Client: My target is an HTH araC/xylS-type domain-containing protein from an unclassified Rhizobium, possibly just one domain of it: MFHVDVDWFETLNETSETAIQSIFEFTESVGSTPKLFTRFTELYEILIRPDVNCLEKEIAMIESFTELVDIFGTRRRLPPSDSDRLVIAARFIRDNWDRKLGLSEICTASGLSASYLTRSFRQRFGMTPYAYLINHRIQEARYMLRNGLSIADVAHEALFFDQAHFQRAFKRLTAVNPGAFVHSLRG

The starting design is a 64-residue minibinder: SAEEALDKFEDVLDEGAVELFEAYDEYAKTGDPEEYRKSLRKIALKGFSKMSKIAEEYFEEEKQ

Co-folded model of the target and the binder:
């Protein structure tokens, strides 16, 4: 007979409480607002999820930083947007869809700062750089499915965490799961 | 100054981004999701601790 250690379960809860206390202390330090606390609690939840892509985590970090800029009352002044640089960033994402892609690489390729890129990209393209990458990977996945690759192989080749996450993203963006999509090709 | 504090916050974010990539690369080698989750928690808490220190230093300077 074995026993599940209750202390282990309570230790996991204490880790979450430690994080919440740290976020609270930080937001108090910068002039406590419920909006900021909520933003950083959401950021923490994204950061600790192993199934969230690194680029998505980086984007969330920058979005939370934008909230700090507003609180400190100092607007970082950037030169007027070079729309060509945003197009370069978008092209770089499309050209490198098939490998792990970090925010710093996109910034270097486009000559834009992380803060400017993240905000301006969403304004220009209606989605974050991460969402843009995922949208493109799903388009490539459709092509791979048409060419007969298994759903498991496509999820791997399109760099999804696992098949379940691939199927959710595919359904969200195409309104059908991959299996239904493949069946429609046969019919 | 506020600008100086914001620059330091951005440095913390940049460092965190590097650490996230490194943790994922290690996870890709080991396949151990619990070790990966533990690393992610450490990275996040370390980041918040650094940000709290930056904020404290900023507001102590403002009191002078």
């Amino acid at each position: 007979m074995f026993h599940v250690d209750v202390d282990w379960f309570e230790t996991l809860n204490e880790t979450s409480e430690t994080a919440i206390q740290s976020i609270f202390e930080f937001t108090e330090s910068v002039g406590s607002t419920p909006k900021l606390f909520t933003r950083f609690t959401e950021l923490y939840e994204i950061l600790i999820r192993p199934d969230v892509n690194c680029l998505e985590k980086e984007i969330a970090m920058i979005e939370s930083f934008t909230e700090l800029v507003d609180i400190f009352g100092t607007r970082r002044r950037l030169p007027p947007s070079d729309s060509d640089r945003l197009v370069i960033a978008a092209r770089f994402i499309r050209d490198n869809w098939d490998r792990k892609l970090g925010l710093s690489e996109i910034c270097t390729a486009s000559g834009l700062s992380a803060s400017y890129l993240t905000r301006s990209f969403r304004q220009r393209f209606g989605m974050t750089p991460y969402a843009y990458l995922i949208n493109h990977r799903i388009q490539e996945a459709r092509y791979m499915l048409r060419n007969g690759l298994s759903i498991a192989d496509v999820a791997h080749e399109a760099l999804f965490f696992d098949q379940a996450h691939f199927q959710r993203a595919f359904k969200r963006l195409t309104a059908v799961n991959p299996g239904a999509f493949v069946h429609s090709l046969r019919g | 100054s506020a600008e100086e504090a914001l620059d330091k916050f951005e440095d913390v974010l940049d460092e965190g981004a590097v650490e996230l990539f490194e943790a994922y690369d290690e996870y890709a080698k080991t396949g151990d999701p619990e070790e990966y989750r533990k690393s992610l928690r450490k990275i996040a808490l370390k980041g918040f601790s650094k940000m709290s220190k930056i904020a404290e230093e900023y507001f102590e300077e403002e009191k002078q």

Where does it sit?

Consultant: Its two helices lie against a largely helical, hydrophobic surface. Helix 1 runs along target M61, F65, L68 and F72, while helix 2 covers target F26, F40, Y44, L47, I48 and P50. All structures and binding effects here are computed predictions, not experimental results.

Client: Binder A17, in helix 1, rests against target E58. What does A17L do?

Consultant: It is predicted to bind more tightly. L17 keeps the contact with target E58 and also reaches M61, although binder L6 loses target F65. The longer side chain probably fills space that alanine leaves empty. A17L is carried forward, making this the best design so far.

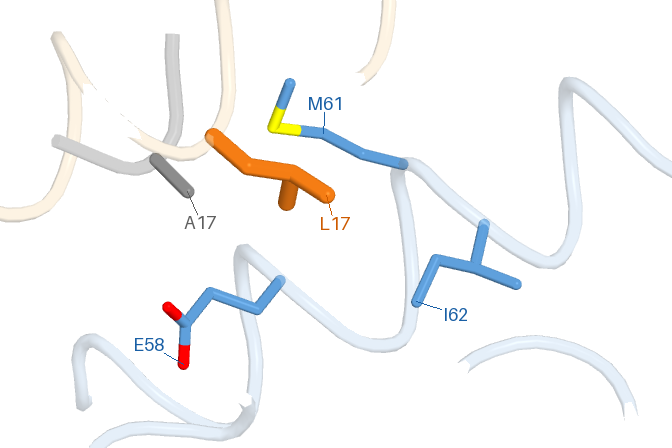
A17L beside target E58, M61 and I62, with the old side chain gray, the new one orange and target residues blue. Dashes in these pictures mark polar contacts in a single prediction; the description keeps to bonds found in a majority of the models.

Client: In helix 2, binder L40 touches target L47 and I48, and binder R41 touches target Y44. How about L40D with R41A?

Consultant: That design scores far below the best so far, and no reliable binding position emerges. A charge against hydrophobic side chains could be costly, but this pair alone cannot show which mutation is responsible.

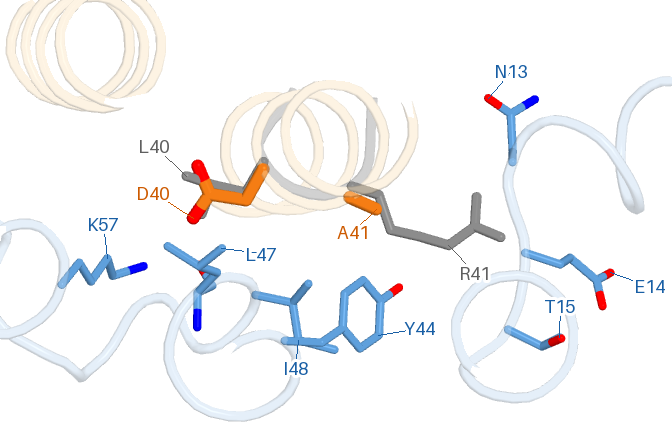
L40D and R41A with target Y44, L47, I48 and K57.

Client: And L13V with R37L? Binder L13 sits against target M61, I62 and F65, while binder R37 only grazes target I48 and P50.

Consultant: The predicted effect is strongly negative. The binder docks differently, with V13 against target L68, V69 and F72, and L37 against target F2. Valine may be too short for the original patch, though either mutation could cause the move.

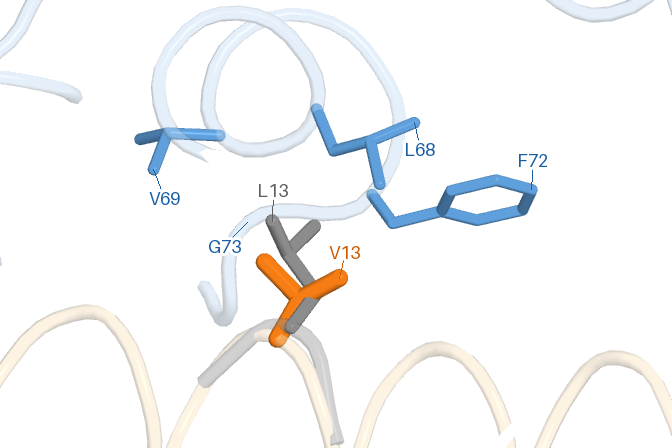
L13V with target L68, V69 and F72.

Client: What about R37V alone, at that light contact between helix 2 and target I48 and P50?

Consultant: It ranks far worse. The binder again sits differently, with V37 just brushing target I62. Arginine's sparse contacts don't explain so large an effect, but both designs with a hydrophobic residue here lose the original placement.

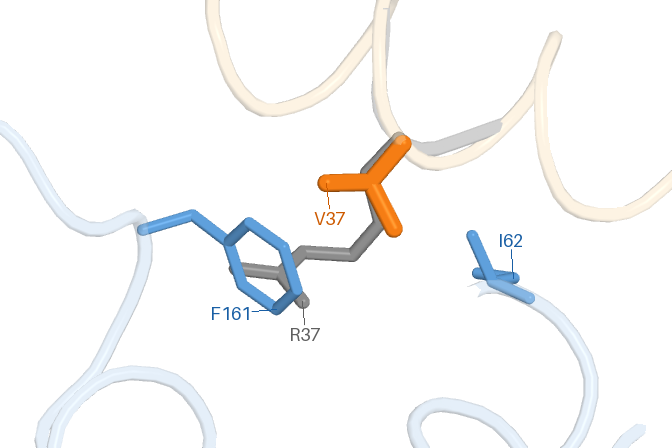
R37V with target I62 and F161.

Client: L40F puts an aromatic ring where leucine meets target L47 and I48. How does it fare?

Consultant: It is predicted to bind much more weakly. F40 lands on target E58 and M61 in a different binding arrangement. The rigid ring is likely too bulky for the space leucine occupies.

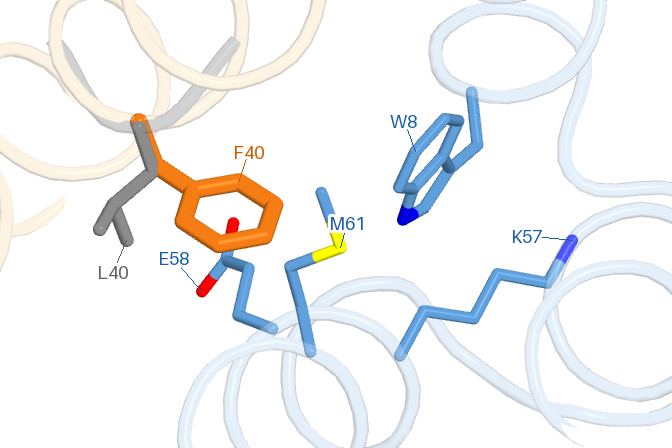
L40F with target K57, E58 and M61.

Client: In helix 1, binder L6 contacts target V69, F72 and T74, and binder F21 contacts target G102. What happens with L6E and F21E?

Consultant: The design ranks about level with the best so far, and neither mutation is kept. E6 touches target V69, hydrogen-bonds to T74 and forms a salt bridge with R76. E21 hydrogen-bonds to target S104 and the backbone of L103 and S104, but sits near the like charge of E58. Binder Y36 also gains a hydrogen bond to target K57. The new polar bonds may just offset that repulsion and the loss of hydrophobic surface.

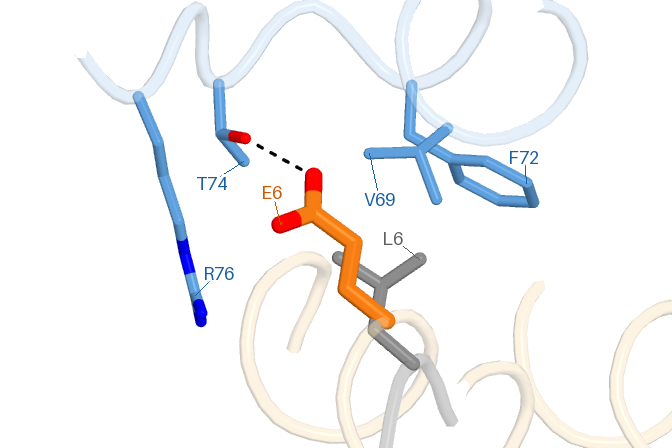
L6E with target V69, F72, T74 and R76.

Client: What does L40D do by itself, replacing the leucine beside target L47 and I48?

Consultant: It scores far below the best design so far. D40 forms a salt bridge with target K57, but the binder shifts, so its F21 leaves target G102 and its Y36 leaves target P50. Aspartate is thus damaging even without R41A, apparently because an ion pair cannot replace the hydrophobic fit.

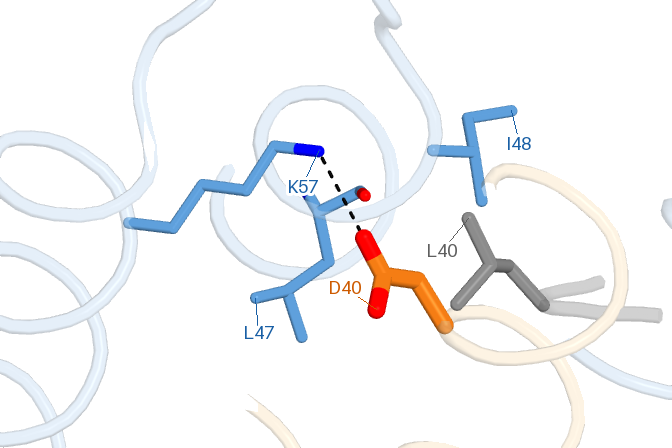
L40D with target L47, I48 and K57.

Client: Binder F9 nestles among target F65, L68 and F72, and binder Y27, further along helix 1, skims target P50 and F161. What about F9I with Y27K?

Consultant: That is predicted to bind worse. The binder is repositioned, with I9 on target F26 and K27 on target F161. Removing a ring from an aromatic cluster is a plausible cause, though Y27K may contribute.

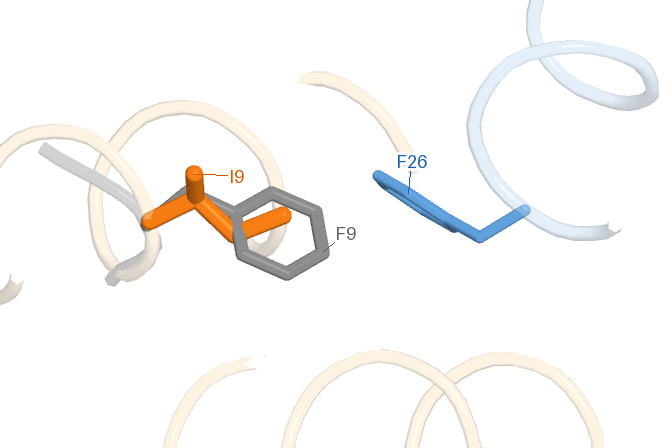
F9I with target F26.

Client: Suppose F9Q replaces that same ring, alongside E62K in a binder loop with no lasting target contact?

Consultant: The predicted effect is negative. Q9 meets target F26 in an altered placement, and K62 makes no stable contact either. Neither design isolates position 9, but their similar behavior suggests phenylalanine helps hold helix 1 in place.

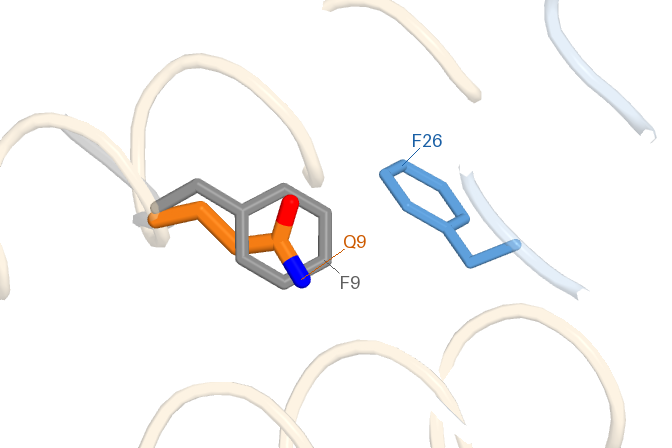
F9Q with target F26.

Client: How does L40M compare with leucine against target L47 and I48?

Consultant: It scores about the same and isn't carried forward. M40 keeps both contacts. Binder L20 gains target L47, binder Y27 settles against target P50, and binder Y36 hydrogen-bonds to the backbone of target L47. Flexible, nonpolar and close to leucine in size, methionine seems to fit where aspartate and phenylalanine do not.

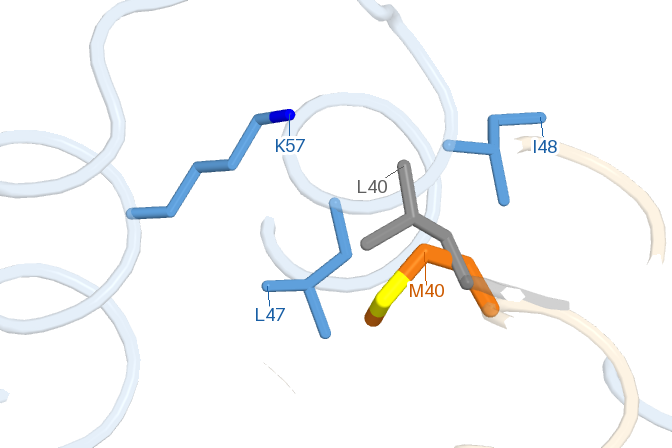
L40M with target L47, I48 and K57.

Client: And L6V, shortening the side chain that touches target V69, F72 and T74?

Consultant: Predicted binding is essentially unchanged, so leucine stays. V6 still reaches target V69 and F72, although binder D7 loses its salt bridge to target R76. Together with the design containing L6E, this suggests a tolerant position.

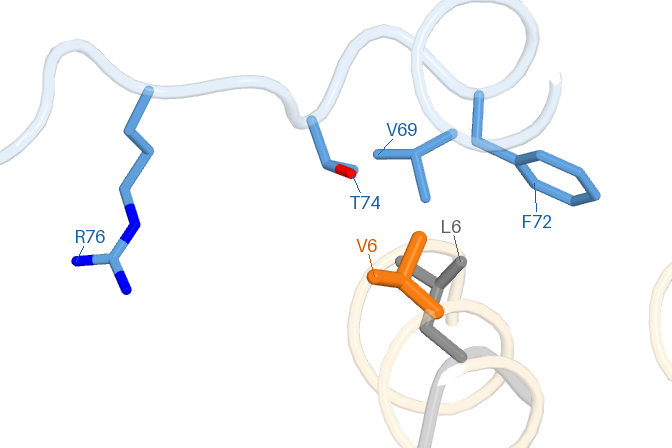
L6V with target V69, F72, T74 and R76.

Client: Binder Y36, in helix 2, lies against target P50. What does Y36W give?

Consultant: It ranks far worse, with no dependable placement from which to read contacts. The larger indole may not fit beside that target loop.

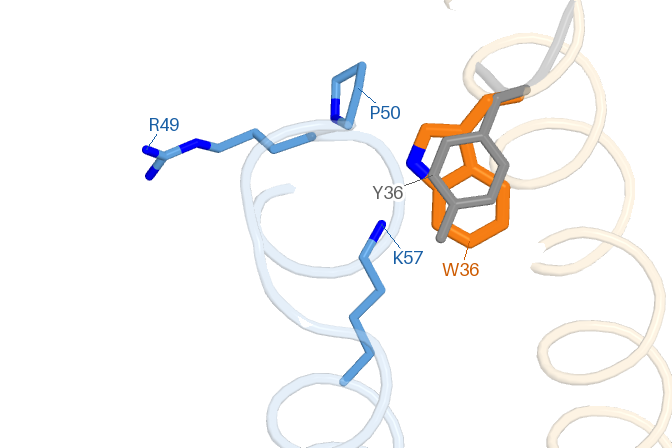
Y36W with target R49, P50 and K57.

Client: Binder F48, also in helix 2, contacts target S22, I23, F40 and Y44. What about F48N?

Consultant: It is predicted to bind far more weakly. The binder docks another way, with N48 against target I20. A small polar amide presumably cannot fill the mostly hydrophobic pocket that holds the ring.

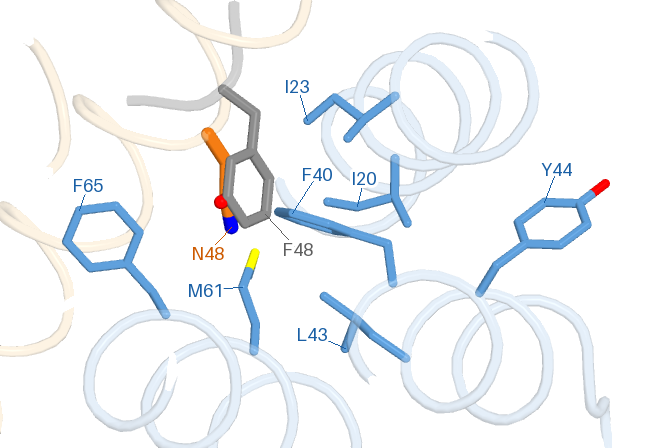
F48N with target I20, I23, F40 and Y44.

Client: Binder F21 touches target G102, and binder P33, early in helix 2, touches target P50. How do F21W and P33I do together?

Consultant: This design scores far above the best so far and takes its place, so both mutations join A17L. W21 contacts target L103, I106, P129 and Y130, while I33 stays on target P50. Binder E10 gains a salt bridge and a backbone hydrogen bond with target R119, and binder Y58 loses target F72. The indole plausibly anchors helix 1 in an additional hydrophobic pocket, but the gain belongs to the pair.

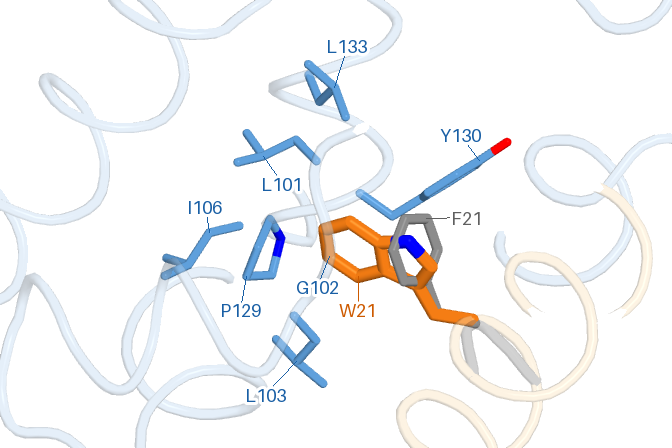
F21W with target L103, I106, P129 and Y130.

Client: What about W21F with S39A? W21 has those pocket contacts, and binder S39, in helix 2, has no consistent target partner.

Consultant: It ranks worse than the best design so far. F21 returns to target G102, A39 still has no regular partner, and binder E10 loses its links to target R119 and R122. Since I33 remains, this supports a role for tryptophan, although S39A prevents a clean comparison.

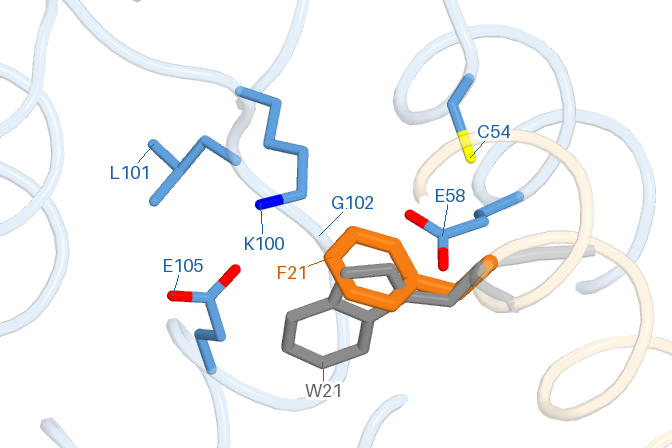
W21F with target E58, K100 and G102.

Client: Binder L45, in helix 2, leans on target T18 and A19. What is the effect of L45A?

Consultant: It is predicted to bind far worse. The binder slides, bringing A45 to target T11. Binder A5 gains target F26, binder L6 trades target L68 and V69 for F26 and R75, and binder F9 loses target F65. Leucine's bulk probably helps keep both helices in register.

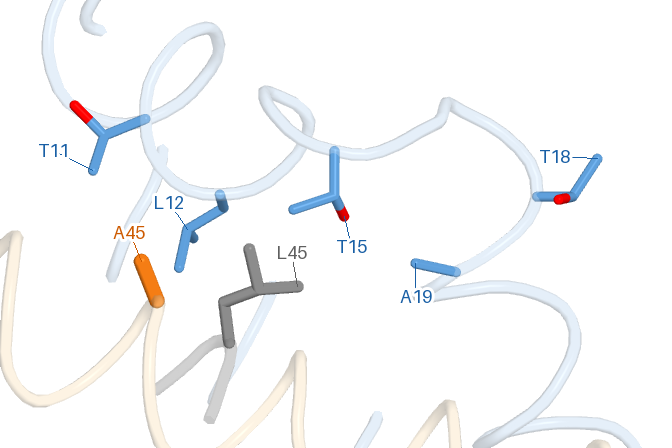
L45A with target T11, T18 and A19.

Client: Which design comes out best overall?

Consultant: The one carrying A17L, F21W and P33I. It ranks far better than the start and has a confidently predicted interface: SAEEALDKFEDVLDEGLVELWEAYDEYAKTGDIEEYRKSLRKIALKGFSKMSKIAEEYFEEEKQ

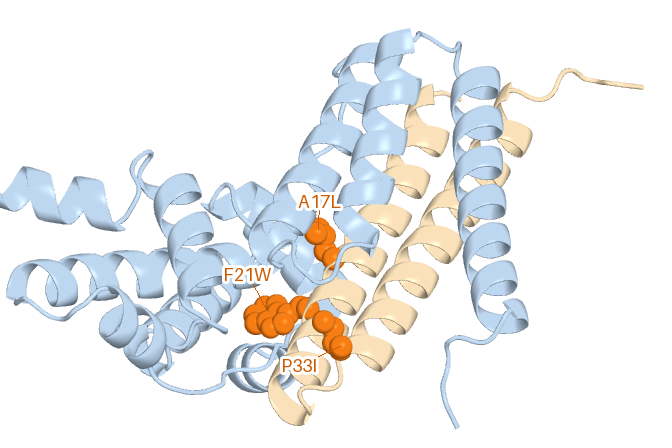
The whole complex, with the target pale blue, the binder pale orange and the A17L, F21W and P33I side chains as orange spheres.

Client: So what does this target want from a binder?

Consultant: The predictions favor a closely fitted hydrophobic face. On helix 1, that means F9 among target F26, F65 and F72, leucines at 13 and 17 near target M61, and W21 against target L103, I106, P129 and Y130. Acidic binder residues D7, E10, D11 and D14 pair with target arginines, chiefly R119, though no mutation tests them.

On helix 2, they favor leucine or methionine at 40, leucine at 45 and phenylalanine at 48, with Y36 and R37 retained and I33 accompanying W21. Binder position 6 appears more forgiving. They argue against aspartate or phenylalanine at 40, tryptophan at 36, valine at 37, alanine at 45, asparagine at 48 and, less certainly, losing the ring at 9.